# An antibody Fv against a Bacteroidales response regulator

The surface this Fv covers on its target, a response regulator from Bacteroidales, consists of a helix, the strand that follows it and part of a second helix. VL lies along the first helix, which presents hydrophobic side chains and several glutamates, while VH reaches across the strand toward the second.

Target sequence: MSSSGYILIVDDSVTNQVLLESILEEEGYKTITVSNIKEAWLRIEKERPRLILLDLLMPNTTGVEFLQEFMASSFAKHIPVFVVSAANTSYYKEKCKALGVNEFFPKPVDIKYLISRVKQVLSNQ

Starting design: VH: DVQLQESGPSLVKPSQTLSLTCSVTGDSITDYYWSWIRKFPGNRLEYMGYVDSEGDTYYNPSLKSRISITRDTSKNQYYLDLNSVTTEDTATYYCANTNKGYWGQGTLVTVSA VL: DIVLTQSPATLSVTPGNSVSLSCRASQSIDIVLHWYQQKSHESPRLLIKAASIRTSGIPSRFSGSGSGTDFTLSINSVETEDFGMYFCQQLLSDPRTFGGGTKLEIK

Computed backbone of the complex, before any changes:
Amino acid sequence: MSSSGYILIVDDSVTNQVLLESILEEEGYKTITVSNIKEAWLRIEKERPRLILLDLLMPNTTGVEFLQEFMASSFAKHIPVFVVSAANTSYYKEKCKALGVNEFFPKPVDIKYLISRVKQVLSNQ
Amino acid sequence: DVQLQESGPSLVKPSQTLSLTCSVTGDSITDYYWSWIRKFPGNRLEYMGYVDSEGDTYYNPSLKSRISITRDTSKNQYYLDLNSVTTEDTATYYCANTNKGYWGQGTLVTVSA
Amino acid sequence: DIVLTQSPATLSVTPGNSVSLSCRASQSIDIVLHWYQQKSHESPRLLIKAASIRTSGIPSRFSGSGSGTDFTLSINSVETEDFGMYFCQQLLSDPRTFGGGTKLEIK
């Protein structure tokens, strides 16, 4: 498992934060969780994560705004993004695809599938 | 390997301030939540409060007027001050990150005249 | 505050038998519950995260289940090193309260 780097979890739901932290850390990944976009940018600018897990439906739909800004930034070339969201409609899926999101995971998350995709993406780094 | 260690006095007189230090190695206190928890005689655990990654604090309302949690990021330490103690504050005090299961060894603080 | 009620308060068991410990929350906490073991003279040890996720190094005889308000820690074939106190903790809302504990002791 990686002894350096971290997975950034951007989600304001305590339930989802604890779930994602718990499953990823038991697979040996370091996680950092932030509850809003401002903290997400502070962490990314301080130290680039290996992967971002992003919820789109944070208060005031700020997850979509973050995603648009992030994908236009120079960070997007180096950091894959997985969307993990209850916004499981064709509208949001197509919007994520158009913005270049690597993967979309509807809530409630398929834990085994999420872990397998995380391992695959991080093994290519 | 993350390690937490409490330090401070083991005996405090009533009405004084109980002051404890938690020294953290292996992780940065600017990540996650860092807590103080105490265990009373009779095995009851009480969550006292925390300092978060931004340095903001939460205090259990049962202690709100008496508790203060601070930190020094340059030393990677955080602190507990509990004012106006009584014998009912006699307990083993732990620093911890309960989300990750990190705990110090605990320090017994006795409040006695 | 969310109250966690653990039952039974004391559980006497012969090694080799299986037991279940109960933790009941006064309101839904989803799956945001941790289980701790505390042996005499030791700090609490995290056994189970998020109701059901076993922590690294915890034997497979320990398992957790439940969601909402009702949670169970199961110990299959209790061993002598398992005796001690068991606490549940909710982490959904502040204060992140603990249950009153179950003492597991030799019968």

Residues are numbered sequentially along each chain, not by an antibody scheme; binder residues carry VH or VL, and all others belong to the target. Every structure and binding effect described here is computed, not measured.

At the start, VL CDR1 rests on Thr15 and Val18, and VL Lys49 forms salt bridges with Glu25 and Glu26. VH Lys100 also pairs with Glu25, while VH Asp31 pairs with Lys30 and Arg43.

## The two CDR2 loops

The variant taking VH serine 53 to glutamine is predicted to outperform the starting design. The serine only grazes Arg43, whereas the longer glutamine hydrogen-bonds to the backbone of Thr33. Elsewhere, VH Tyr32 loses its hydrogen bond to the Thr31 backbone and its packing on Ile32, and VL Ile53 slips off Ser22. The new bond to the strand apparently outweighs these losses, and this variant becomes the working design.

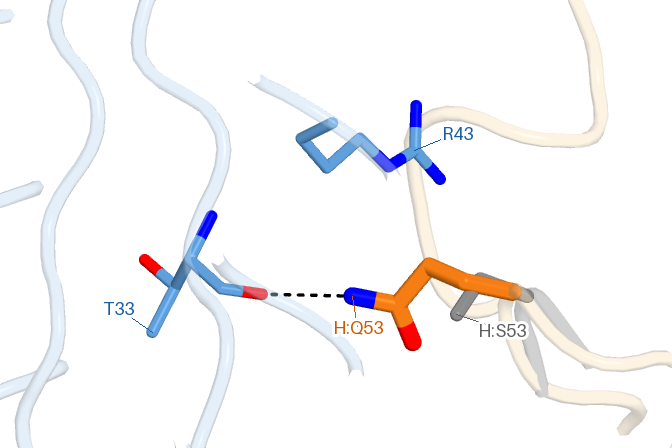
VH serine 53 to glutamine beside Thr33 and Arg43, with the old side chain in gray, the new one in orange and target residues in blue. Each close-up shows one of several predicted models, with close polar atoms joined by dashes; the discussion ignores those that don't recur across predictions.

With VL isoleucine 53 changed to tryptophan, binding is presumably reduced. The indole keeps the isoleucine's contact with Ile23 and extends to Ile111. VH Asn99 gains a hydrogen bond to Glu21, but VL Ile31 shifts from Thr15 to Leu19, and VL Lys49 stops packing against Glu26. The ring may be finding its extra hydrophobic surface at the expense of its neighbours' fit, so the isoleucine stays.

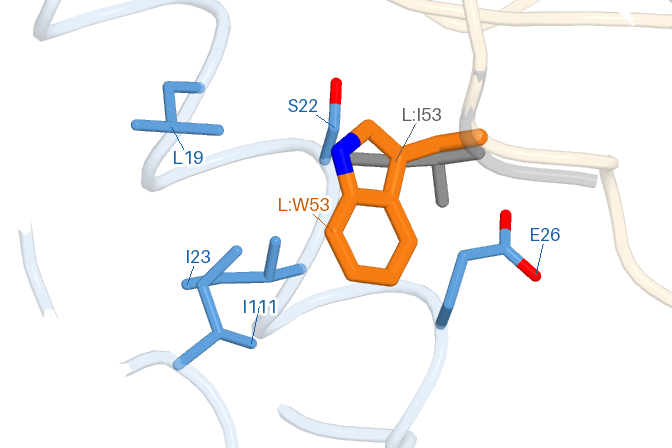
VL isoleucine 53 to tryptophan, with Leu19, Ser22, Ile23, Glu26 and Ile111.

## VH CDR3 and CDR1

Following substitution of VH asparagine 99 to glutamate, predicted binding is weaker. The asparagine sits at the limit of contact with Val18 and Glu21, and the glutamate makes no stable contact at all, although VL Ile53 returns to Ser22. A carboxylate is probably unwelcome so near Glu21, and it is not kept.

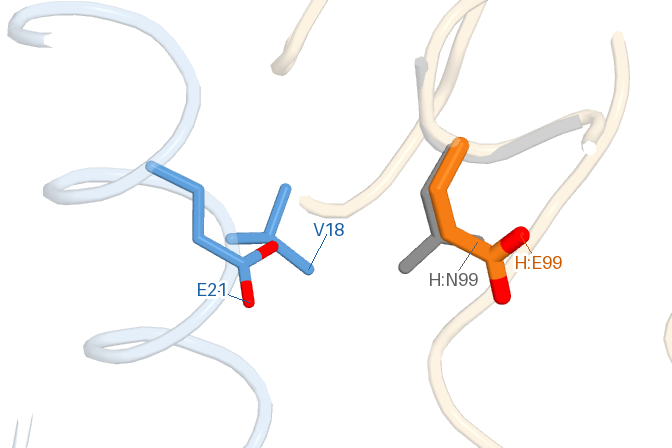
VH asparagine 99 to glutamate, near Val18 and Glu21.

Under the change of VH aspartate 31 to asparagine, interaction with the target is expected to be essentially unaffected. The salt bridges to Lys30 and Arg43 go, but the similarly shaped amide still packs on Ile32 and hydrogen-bonds to Arg43, and VL Ile53 regains Ser22. Shape and hydrogen bonding seem sufficient here. With nothing gained, the working design keeps its aspartate.

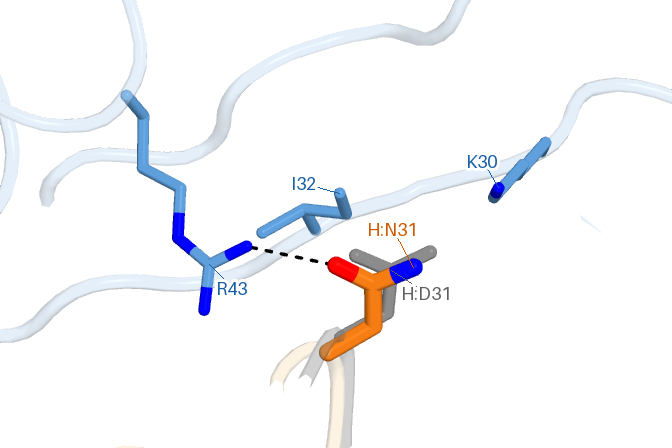
VH aspartate 31 to asparagine, among Lys30, Ile32 and Arg43.

## VL along the first helix

In modelled binding, the variant taking VL arginine 54 to lysine parallels the working design. Both side chains are positive and neither does more than brush Glu26, so the exchange has little to alter. The arginine remains.

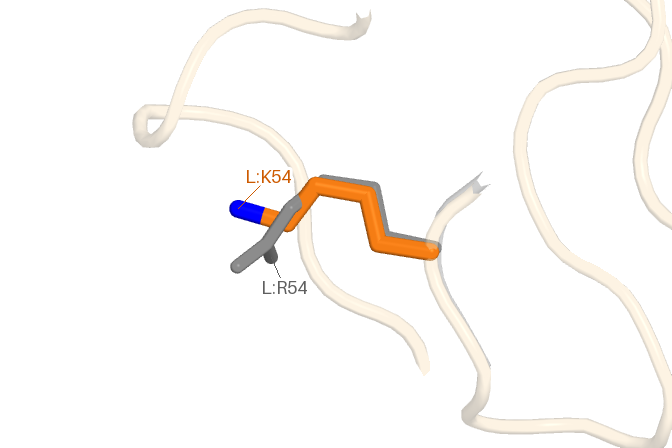
VL arginine 54 to lysine, with no target residue near enough to draw.

With VL aspartate 30 lengthened to glutamate, binding is presumably maintained. Either acid packs on Thr15 and hydrogen-bonds to it, so the extra methylene seems easily accommodated. VL Ile31 picks up a contact with Leu19 without evident benefit, and the substitution is set aside.

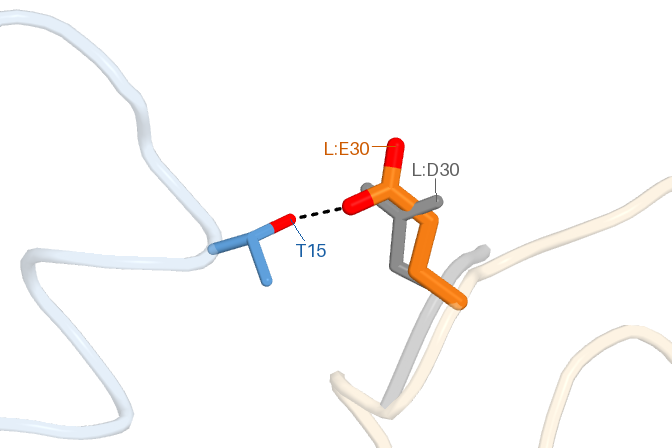
VL aspartate 30 to glutamate, against Thr15.

## Beside the strand

Following substitution of VH tyrosine 32 to proline, predicted binding falls sharply. In the working design the tyrosine only skims Lys30 and Thr31, and the proline only skims Thr33, so direct contacts say little. More telling is that VH Gln53 loses its bond to the Thr33 backbone. VH Lys100 gains a salt bridge to Glu21 and a bond to the Thr31 backbone, and VL Ser56 adds a bond to Glu26, but these do not compensate. Removing the aromatic ring while constraining the backbone probably disturbs how VH meets the strand. The tyrosine is retained.

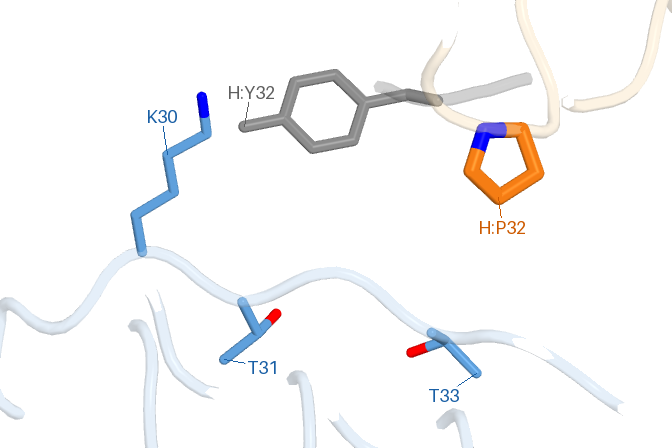
VH tyrosine 32 to proline, alongside Lys30, Thr31 and Thr33.

## The VL face over Val18 to Ile23

Under the change of VL isoleucine 53 to tyrosine, interaction with the target is expected to be disfavoured. The ring touches Leu19 and Ile111 as well as the isoleucine's partner, Ile23. Just as with tryptophan, VH Asn99 gains a bond to Glu21 while VL Lys49 loses its packing on Glu26. The repetition suggests that an aromatic ring here unsettles the fit of VL on the helix, so the isoleucine again stays.

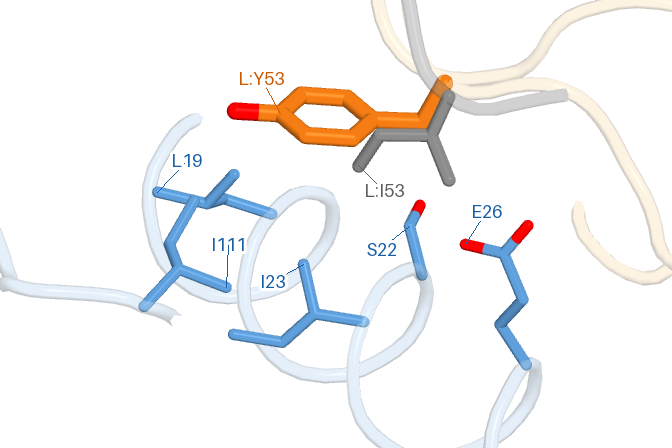
VL isoleucine 53 to tyrosine, with Leu19, Ser22, Ile23, Glu26 and Ile111.

The variant taking VL histidine 34 to methionine is predicted to bind about as well as the working design. The histidine has glancing contact with Val18 and Ser22, the methionine with Val18 alone. Neither really packs on the helix, which may be why added hydrophobicity brings nothing. The histidine is left in place.

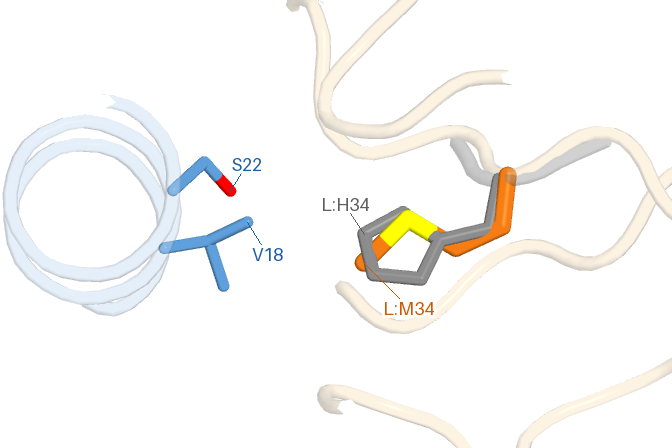
VL histidine 34 to methionine, near Val18 and Ser22.

## The CDR3 loops

With VH asparagine 99 changed to arginine, binding is presumably enhanced. Where the asparagine hardly reaches the helix, the arginine packs on Val18, hydrogen-bonds to Gln17 and forms a salt bridge with Glu21. Its neighbour VH Lys100 also gains a hydrogen bond to Thr31. Arginine offers an aliphatic stem for the valine and a positive, hydrogen-donating tip for the polar residues. Together with the glutamate result, this suggests that the site rewards positive charge with enough reach. The variant, which still carries VH Gln53, becomes the working design.

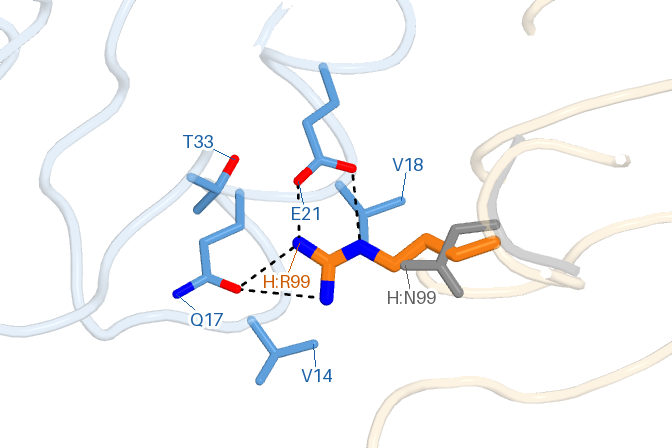
VH asparagine 99 to arginine, with Val14, Gln17, Val18, Glu21 and Thr33.

Following substitution of VL serine 93 to glutamate, predicted binding is largely unaltered. Although the adjacent VL Leu92 packs on Val14, neither side chain at this position has a lasting contact with the target. The added charge seems to go unnoticed and is not carried forward.

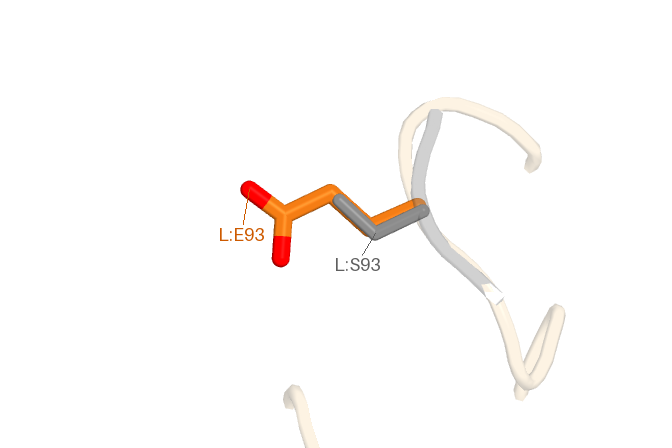
VL serine 93 to glutamate, with no target residue within drawing range.

## VH CDR2 and the second helix

Under the change of VH glutamate 54 to glutamine, the modelled interaction is about the same. The glutamate packs against Glu39, placing like charges close together; the glutamine keeps the packing and makes a hydrogen bond instead. That looks like better chemistry, and the contacts do not explain why no gain follows. The glutamate stays.

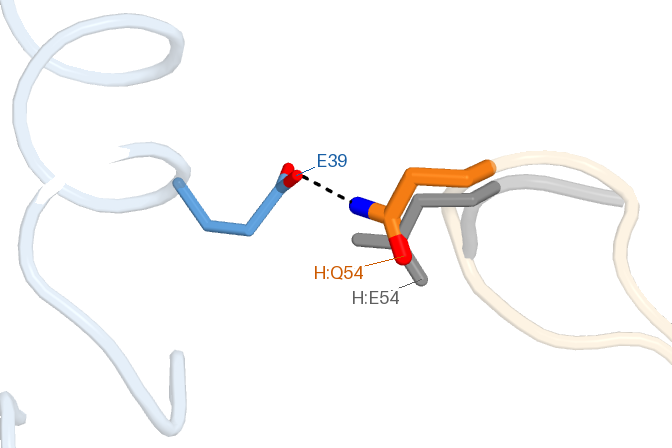
VH glutamate 54 to glutamine, facing Glu39.

The variant taking VH tyrosine 58 to aspartate roughly matches the working design in predicted binding. Neither residue settles against the target, which probably explains why so drastic a change in size and charge is tolerated. It is not adopted.

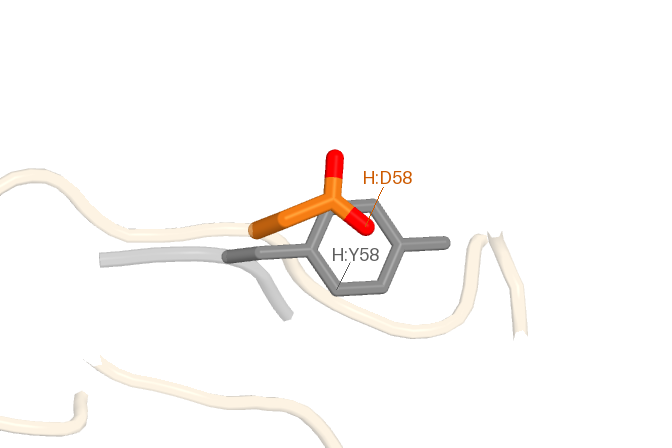
VH tyrosine 58 to aspartate, with no target residue close enough to show.

## VL CDR3

With VL arginine 96 changed to lysine, binding is presumably maintained. The charge is conserved, and neither side chain holds a contact with the target. VH Lys100 loses its hydrogen bond to Thr31, which hints that this bond contributes little. The working design keeps the arginine.

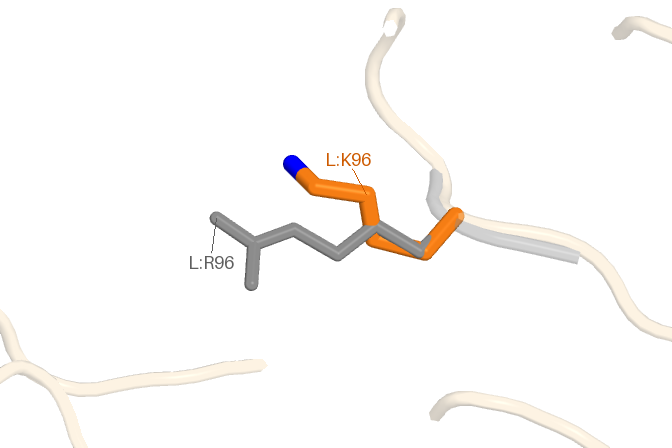
VL arginine 96 to lysine, with no target residue near enough to appear.

## VH CDR1 around Lys30

Following substitution of VH tyrosine 32 to leucine, predicted binding is reduced. The tyrosine's marginal contacts with Lys30 and Thr31 disappear, which seems too small a loss to explain the result. Leucine lacks proline's backbone constraint and yet also costs binding, so the tyrosine side chain itself probably matters, perhaps by supporting the surrounding loops. It remains in the working design.

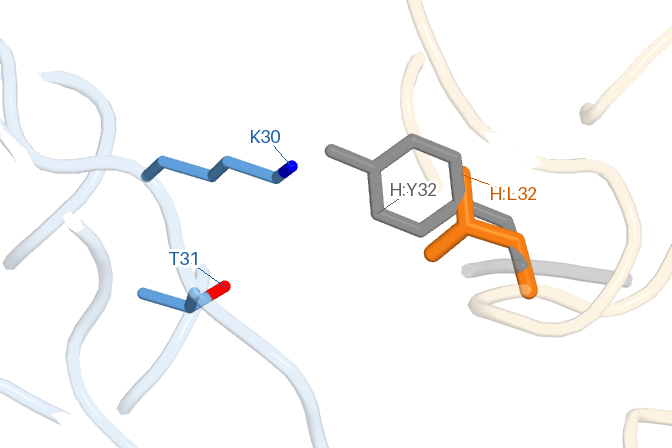
VH tyrosine 32 to leucine, beside Lys30 and Thr31.

Under the change of VH aspartate 27 to leucine, interaction with the target is expected to be little affected. The aspartate forms a salt bridge with Lys30, while the leucine finds no steady partner. VH Tyr32, however, recovers its hydrogen bond to the Thr31 backbone. Either that offsets the loss or the salt bridge is worth little, with VH Asp31 also serving Lys30. The substitution is not kept.

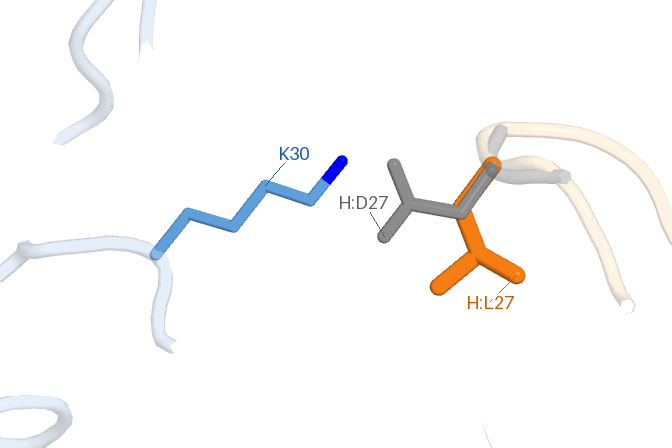
VH aspartate 27 to leucine, near Lys30.

## What the target asks of a binder

The best design carries two substitutions, VH serine 53 to glutamine and VH asparagine 99 to arginine. It is predicted to bind far better than the starting design, and its interface is modelled with confidence.

Final design: VH: DVQLQESGPSLVKPSQTLSLTCSVTGDSITDYYWSWIRKFPGNRLEYMGYVDQEGDTYYNPSLKSRISITRDTSKNQYYLDLNSVTTEDTATYYCANTRKGYWGQGTLVTVSA VL: DIVLTQSPATLSVTPGNSVSLSCRASQSIDIVLHWYQQKSHESPRLLIKAASIRTSGIPSRFSGSGSGTDFTLSINSVETEDFGMYFCQQLLSDPRTFGGGTKLEIK

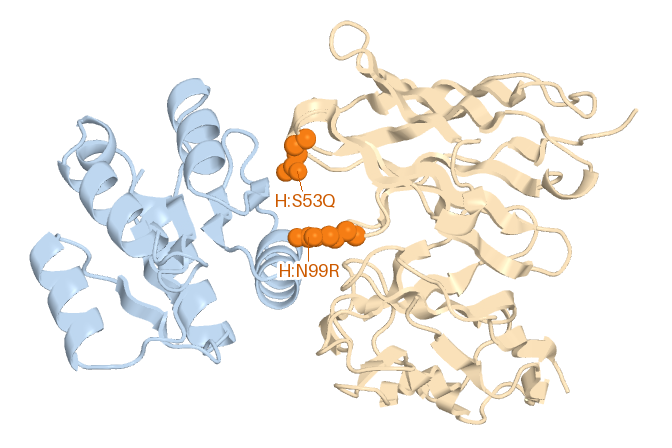
The whole final complex, with the target in pale blue, the binder in pale orange and the side chains that differ from the start as orange spheres.

The predictions favour a long, positive side chain at VH 99, spanning Gln17, Val18 and Glu21, and a polar one at VH 53 that can reach the Thr33 backbone. They also favour tyrosine at VH 32 and the compact isoleucine at VL 53. Either acid serves at VL 30 against Thr15, and either aspartate or asparagine at VH 31 against Ile32 and Arg43.

The rest of the modelled interface includes VH Lys100 and VL Lys49 on the acidic patch of Glu25 and Glu26, and VL Ile31, Val32 and Leu92 over Val14, Thr15 and Val18. These positions are never varied here, so their importance is inferred from contacts alone.

The computed results argue against an acid at VH 99, aromatic bulk at VL 53, and proline or leucine at VH 32. More contacts do not by themselves mean better predicted binding, and the substitutions at positions out of contact with the target make little difference.